# Swapping side chains on a minibinder for MAFB alternative

The target is MAFB alternative from Haemophilus, possibly a single domain of it.

Target sequence: MVGKEISDGHAFSKHVIKQGEFKNVNVSTRENFEKHIEHVINNYTSFKELSNGRSAYWHEASGTVVIRNPKAKDGRTAFQPKDGRKDFDEKLK

Starting binder sequence: GLSLAEQIEEVLDDVYDNNDPPGSFDFFDYLVVDLLENGGDAKDYERGIEFLEWVKENYGSSLTPEQLAVVDRALAALRAALAAQ

This is the structural model for those sequences.
């Protein structure tokens, strides 16, 4: 599952623990991060297909981006961009 | 040992932690790491190269020689991949 792959990978230690993201949704454990990622994938506000088989999900209420790369061992990433939807719309390719 | 993707991710994390980079930093950090691990198209490589050049220009003076070498190796890898397109 994408949520488990991402939460077991680098994104938890980097974004949740080190950078202190996702406090607004009370994510502090890998289990809650996995659940949040699956919630975003199932309830996204916007979706983009990216190059090289990647895809991206934007969840407005939590300010979360989930990027899925089925080629990636860790599923890829999830984070809360500083400029929110603007970064998703303008910078994510 | 660490792969080049893991090494550049550590350098970019250090830049992020010790500076207050623009909001777009996370998108380009992700892009560079993903490109080195999983590939991309020409536009992806161009954007990744531009980002790493920008990192050197804006934060290069705060990086150790070893960290700068990692950035240069990542640039070389992305440039080689772009040239192969």
């Amino acid at each position: 599952m994408v949520g488990k792959e991402i939460s077991d990978g680098h994104a938890f230690s980097k974004h949740v623990i080190k950078q202190g993201e996702f406090k607004n949704v009370n994510v502090s454990t890998r289990e809650n991060f996995e659940k949040h990622i699956e919630h975003v994938i199932n309830n996204y506000t916007s979706f983009k297909e990216l190059s090289n088989g990647r895809s991206a999900y934007w969840h407005e209420a939590s300010g979360t981006v989930v990027i899925r790369n089925p080629k990636a061992k860790d599923g890829r990433t999830a984070f809360q961009p500083k400029d929110g939807r603007k970064d998703f719309d303008e910078k994510l390719k | 040992g660490l792969s080049l993707a893991e090494q550049i991710e550590e350098v970019l994390d250090d830049v992020y932690d010790n500076n207050d980079p623009p909001g777009s930093f996370d998108f380009f950090d992700y892009l560079v790491v993903d490109l080195l691990e999983n590939g991309g198209d020409a536009k992806d490589y161009e954007r990744g190269i531009e980002f790493l050049e920008w990192v050197k220009e804006n934060y290069g003076s705060s990086l150790t020689p070893e960290q700068l070498a990692v950035v240069d190796r990542a640039l070389a890898a992305l440039r080689a991949a772009l040239a192969a397109q």

All structures here are computed, and every effect on binding is a prediction that no experiment has checked.

## 1. F27Y, Y30N, N38I and D41E

The binder's F27 nestles among target V65, F79, P81, D87, F88 and L92. Its Y30 hydrogen-bonds to target R54 and rests against I67, R76 and T77. Binder N38 has a backbone hydrogen bond with target N52 and touches A72, while binder D41 grazes target S51.

When F27Y, Y30N, N38I and D41E are introduced, the predicted complex is far weaker. No reliable binding geometry emerges, so the new contacts are unknown. Pushing a hydroxyl into a largely greasy patch while removing the neighboring ring is a plausible cause. The starting design remains the parent, the best so far and the basis for the next mutant.

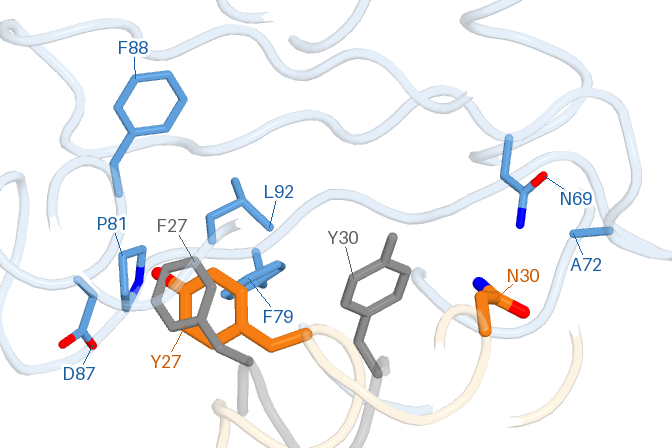
F27Y and Y30N near target F79, P81, F88 and L92, with old side chains gray, new ones orange and target residues blue. In every panel, a dashed line is a polar contact in that particular model; the text goes by what most predictions agree on, which may be fewer bonds.

## 2. Y16Q, P22L, E37V and N38Q

Binder Y16 lies against target Q19 and K82, and binder P22 brushes that same lysine. Next to N38, the binder's E37 forms a salt bridge with target R76, close to the like-charged D74.

In comparison to the parent, the binder carrying these four swaps shows a large loss of predicted affinity. Its placement is uncertain, but valine cannot form a salt bridge and glutamine lacks tyrosine's broad face, so both may contribute. The parent stays.

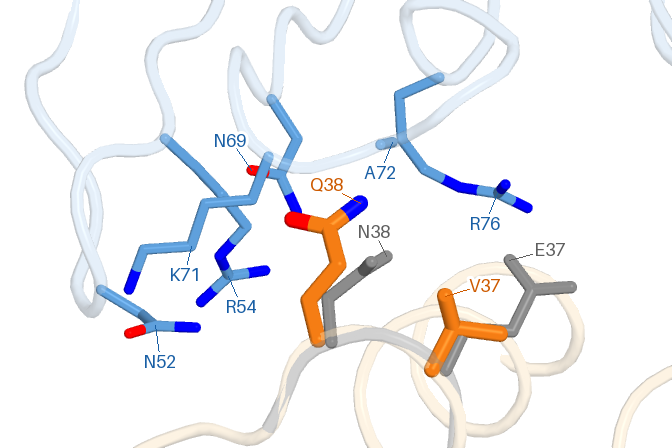
N38Q and E37V overlaid on the parent's pose, near target N52, A72 and R76.

## 3. D13Q, P22Q, D29W and Y30Q

Binder D13 and D29 both pair with the positive charge of target K14. The other swaps affect the binder's loop proline and its tyrosine beside target R54.

As for this combination, the binder is predicted to end up binding far worse, with no dependable fit, and it is dropped. Removing acids around target K14 and shedding the ring at binder position 30 could each be costly.

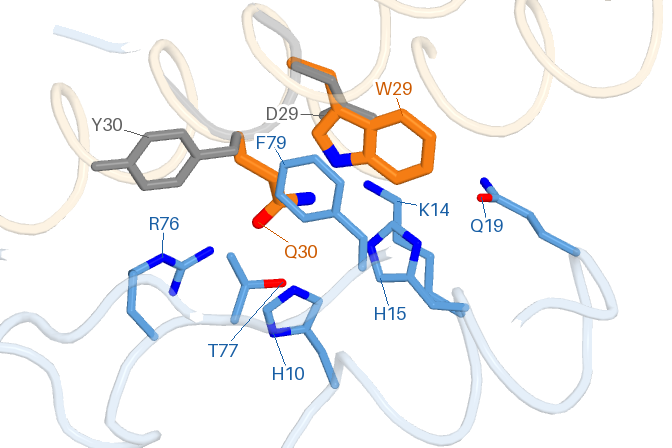
Y30Q and D29W overlaid on the parent's pose, near target K14, R76 and T77.

## 4. N38S and D41S

Binder N38 ends the second helix beside target N52 and A72. In the following loop, D41 makes only glancing contact with target S51.

The N38S/D41S mutant shows much poorer predicted binding and is set aside. Its contacts cannot be read with confidence. Asparagine and aspartate often stabilize helix ends and turns, so the binder's local shape may suffer.

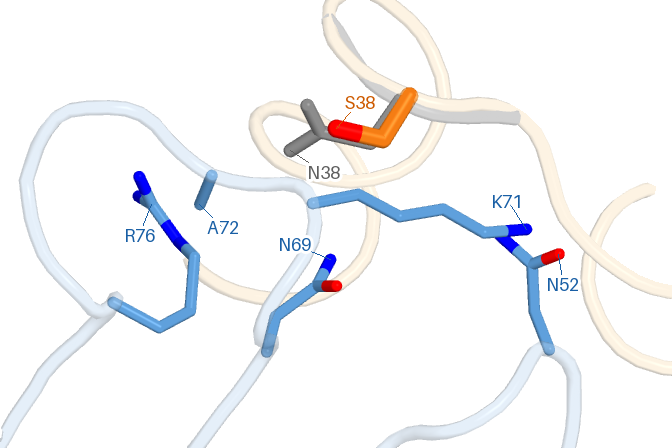
N38S overlaid on the parent's pose, near target N52, K71 and A72.

## 5. D26A, L31E, V33I and R47S

Binder D26 touches target F79 near the acidic E21. The binder's L31 and V33 skim target R54 and R76, respectively, and its R47 lies against target K93 despite their shared charge.

The predicted binding outcome for these swaps, with the parent as the point of comparison, is a large loss, and none is kept. No clear docking arrangement appears. Easing charge repulsion might seem helpful, but a charge in place of L31 could disturb the binder's own packing.

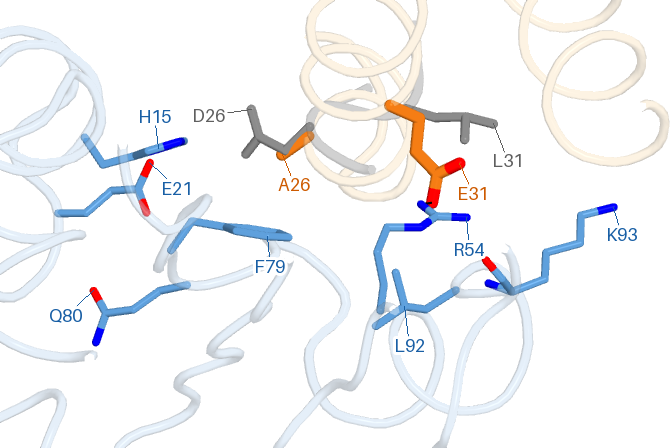
D26A and L31E with target E21, R54 and F79.

## 6. V15I, D26E and K43E

Binder V15 and K43, in the first and third helices, have no lasting contact with the target. D26E lengthens the acid beside target E21 and F79.

When these three swaps are introduced, the modeled complex is far weaker and has no trustworthy geometry. The old contacts do not explain so large a change. The parent is retained.

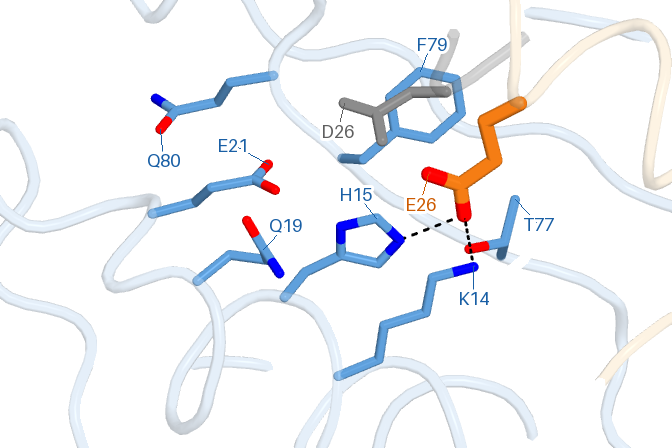
D26E with target Q19, E21 and F79.

## 7. D13A, S24E, N38R and D41L

Binder S24 leans on target K91 near the start of the second helix. The binder's D13 pairs with target K14, and its N38 and D41 sit by target N52 and S51.

Compared with the parent, this mutant shows a steep loss of computed affinity and is discarded. Its orientation is unresolved. Alanine gives up a salt bridge, and arginine may be repelled by target K71 and R76.

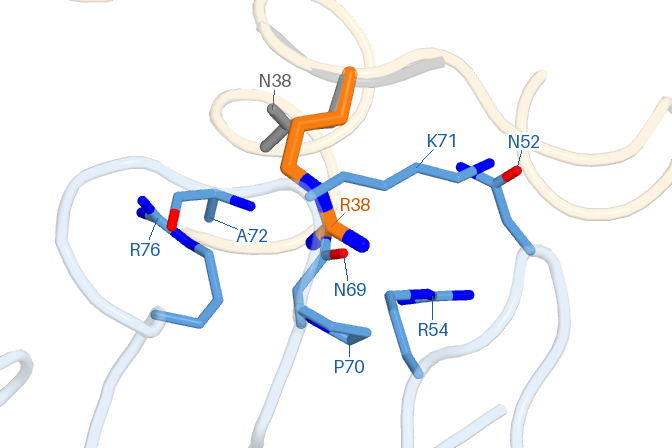
N38R overlaid on the parent's pose, near target K71, A72 and R76.

## 8. D13E, D20Y, F27Y and D34E

Binder D34 forms salt bridges with target R54 and R76 and hydrogen-bonds to N69. The binder's D13 and D20 pair with target K14 and K82, respectively, and its F27 fills the hydrophobic patch.

As for these swaps, the binder is expected to bind far worse, so the parent stands. The new side chains cannot be placed reliably. Even conservative changes, such as an added hydroxyl or methylene, may misfit closely surrounded sites.

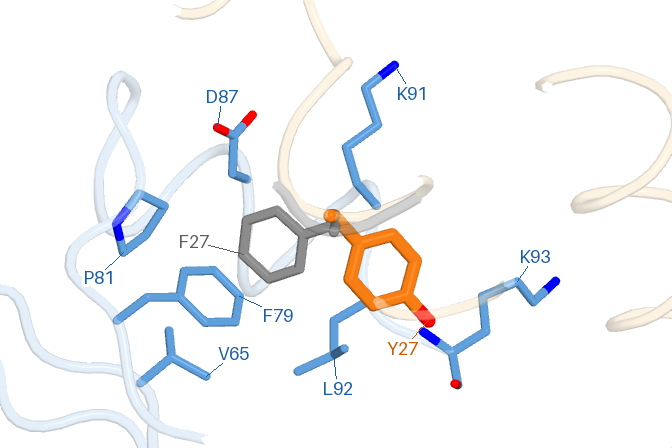
F27Y overlaid on the parent's pose, among target V65, F79, P81 and L92.

## 9. D26R, L31R, T64S and A80E

Arginines replace binder D26, near target E21, and binder L31, at the edge of target R54. The binder's T64 and A80 make no regular target contact.

This mutant shows much poorer modeled binding, without a well-defined complex, and goes no further. Binder R26 could in principle attract target E21, but binder R31 may repel target R54 or disrupt helix packing.

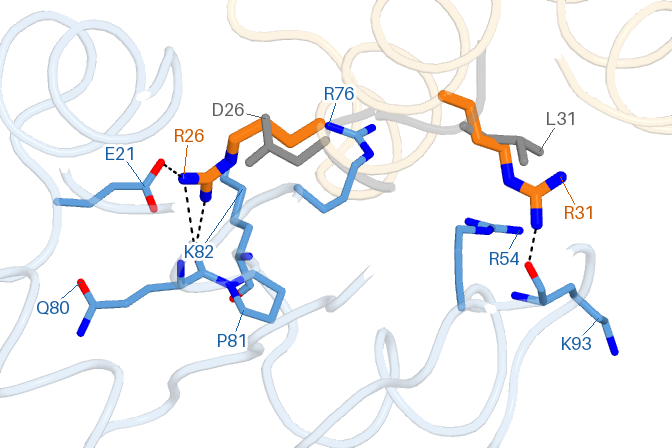
D26R and L31R with target E21, R54 and K82.

## 10. G23Y, F27V, K43D and D44L

Binder G23 lightly touches target K82, D83 and D87, one turn before the binder's F27. In the third helix, D44 hydrogen-bonds to target S51 and pairs with R54, while binder K43 has no steady partner.

Against the parent, the predicted outcome for these swaps is a heavy loss, and they are abandoned. The binding mode is unclear. Valine probably underfills the hydrophobic patch, tyrosine may crowd the space glycine leaves, and leucine cannot replace aspartate's polar bonds.

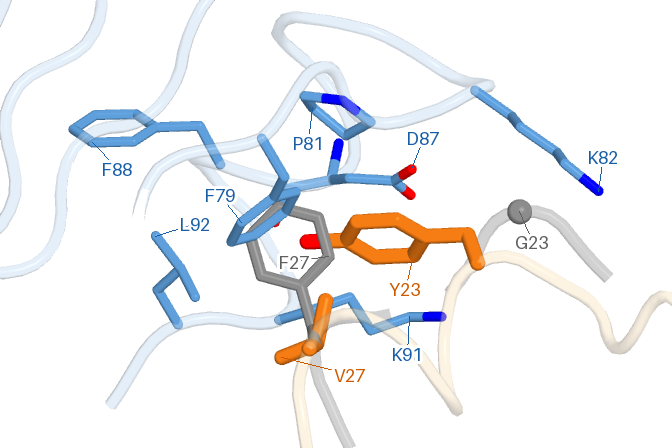
F27V and G23Y with target F79, K82, D87 and F88.

## 11. N38Q, D41N and D44Q

These swaps lengthen one binder amide and neutralize two acids, all facing the target's stretch of S51, N52 and R54.

When they are introduced, the predicted complex is much weaker, and the parent is unchanged. No firm contacts can be assigned, though losing the charge that pairs binder D44 with target R54 is a reasonable suspect.

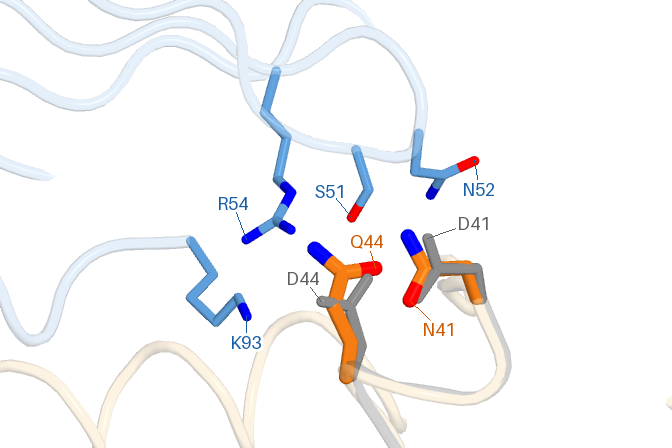
D44Q and D41N overlaid on the parent's pose, near target S51, N52 and R54.

## 12. Q7E, D29E and K43E

Binder D29, in the second helix, forms a salt bridge with target K14. The binder's Q7 and K43 do not consistently touch the target.

In comparison to the parent, the binder carrying these glutamates shows a gain in predicted affinity and becomes the new parent. Its E29 keeps the salt bridge, while E7 and E43 find no stable partners. Longer reach may suit the pairing, or extra negative charge may complement this lysine- and arginine-rich face. K43E also appears in mutant 6, so it guarantees nothing alone.

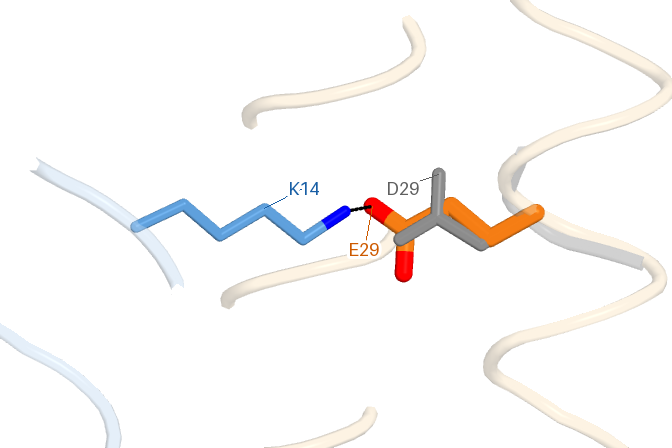
D29E with target K14.

## 13. F27Y and D34W

Binder F27 occupies the patch around target F79 and F88, and binder D34 links target R54, N69 and R76.

As for F27Y with D34W, the binder ends up with far worse predicted binding and no credible placement, so neither swap is kept. Tryptophan likely disrupts the arginine pairing by adding bulk and removing charge. F27Y again accompanies a loss, though never in isolation.

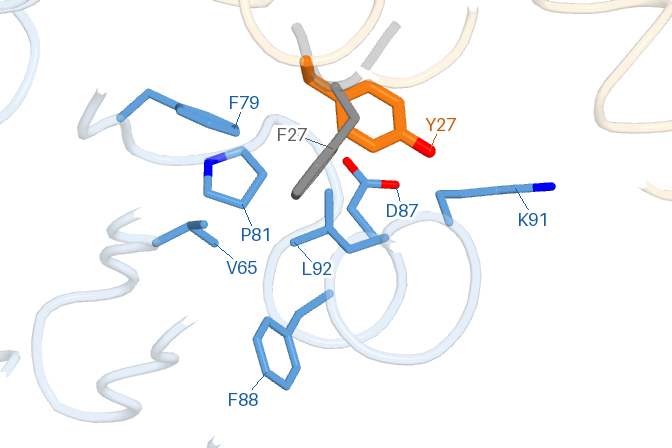
F27Y among target V65, F79, F88 and L92.

## 14. E9M, S24V, E37D and D44G

In this parent, binder E9 bonds with target H10 and K14. Binder S24 touches target K91 and has a backbone hydrogen bond with D87. The binder's E37 and D44 pair with target R76 and R54, respectively.

The mutant shows far poorer computed binding and is not carried forward. Its interface is uncertain. Methionine and glycine cannot keep the salt bridges, and glycine may also loosen the third helix.

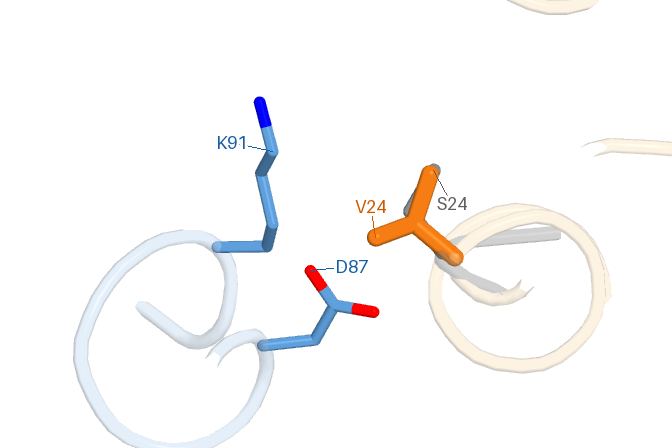
S24V overlaid on the parent's pose, beside target D87 and K91.

## 15. D13E and D34E

Both swaps preserve charge and add one methylene, at binder D13 opposite target K14 and at binder D34 opposite target R54, N69 and R76.

The predicted outcome for the pair, relative to the parent, is a large loss, so both aspartates stay. The new contacts are undetermined, but charge alone appears insufficient. Position 34, with several partners to satisfy, seems more likely to need an exact length, although D13E could also be responsible.

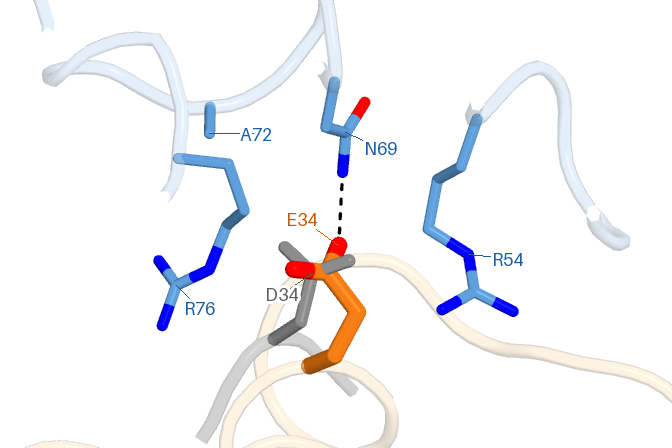
D34E with target R54, N69 and R76.

## 16. F28D and A80E

Binder F28, in the second helix, rests against target K91. Binder A80, in the fourth, has no persistent target contact.

When F28D and A80E are introduced, the modeled complex is tighter, and this mutant becomes the parent. Binder D28 still touches target K91 and adds a salt bridge to it. Binder E80 gains no steady partner, and binder R47 now sits near the like-charged target K93. The gain could come from the new bridge, the more negative surface, or both.

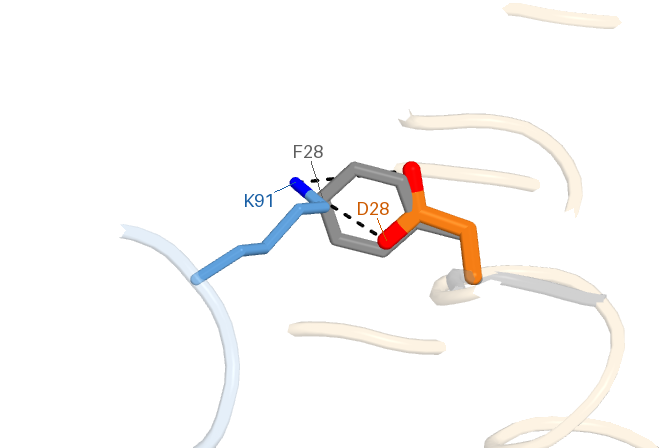
F28D with target K91.

## 17. V15I, D26E, D28F and T64S

D28F returns phenylalanine in place of the acid paired with target K91. D26E extends the side chain beside target E21 and F79, while binder V15 and T64 lack steady target contacts.

Compared with the parent, the binder carrying these swaps gains predicted affinity and takes its place. Its F28 touches target K91 without a salt bridge, its E26 keeps the same neighbors, and its Y30 now reaches target L92. Improved packing may be the reason.

The salt bridge at position 28 therefore looks dispensable. V15I and D26E are also part of the predicted loss in mutant 6, which suggests that their effect depends on the surrounding sequence.

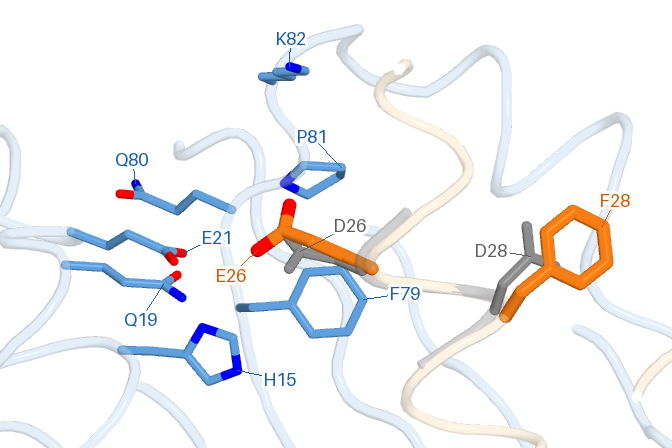
D26E and D28F, with target E21, F79 and K82 drawn.

## 18. E9S, D20N and E26Q

Each swap neutralizes a binder acid. E9 pairs with target K14, the loop's D20 pairs with target K82, and E26 touches target F79 close to E21.

As for this trio, the binder is predicted to end up binding better, and all three swaps are kept. Its S9 only grazes target K14, and its N20 holds target K82 through a hydrogen bond. Binder Q26 stays against target F79 and adds a hydrogen bond to the backbone of K82. That bond, with relief from repulsion by target E21, plausibly outweighs the lost salt bridges, although the swaps are not tested separately.

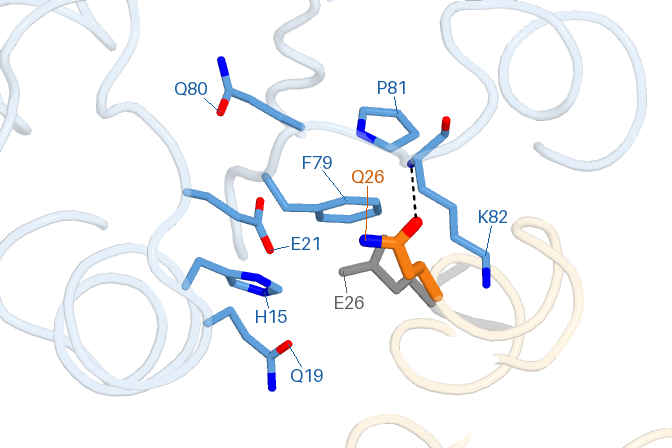
E26Q with target E21, F79 and K82.

## What this target wants from a binder

Mutant 18 is the best design overall, with far better predicted binding than the start. It carries Q7E, E9S, V15I, D20N, D26Q, D29E, K43E, T64S and A80E.

Final binder sequence: GLSLAEEISEVLDDIYDNNNPPGSFQFFEYLVVDLLENGGDAEDYERGIEFLEWVKENYGSSLSPEQLAVVDRALAALREALAAQ

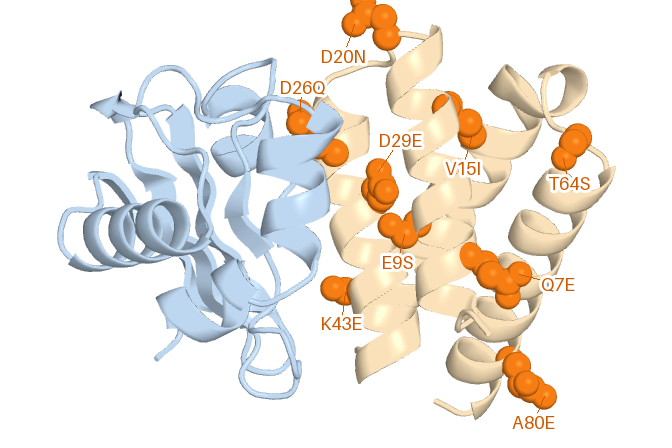
The final complex, with the target pale blue, the binder pale orange and side chains that differ from the start as orange spheres.

The predictions favor an interface centered on the binder's second helix. Phenylalanine at 27 fills the patch around target V65, F79, P81, F88 and L92, while tyrosine at 30 combines packing with a hydrogen bond to target R54.

Around these rings, they favor acids facing the target's positive charges: binder D34 between target R54 and R76, binder E37 by target R76, binder D44 by target R54, and binder D13 and E29 by target K14. Near target E21 and K82, the best design uses neutral amides at binder positions 26 and 20. Position 28 accepts phenylalanine or aspartate, and position 9 can do without its acid.

Because every mutant combines swaps, the cautions are inferences. The predictions argue against replacing the rings at binder positions 27 and 30, enlarging D34, neutralizing D44, charging L31, or disturbing D13, E37, N38 and D41.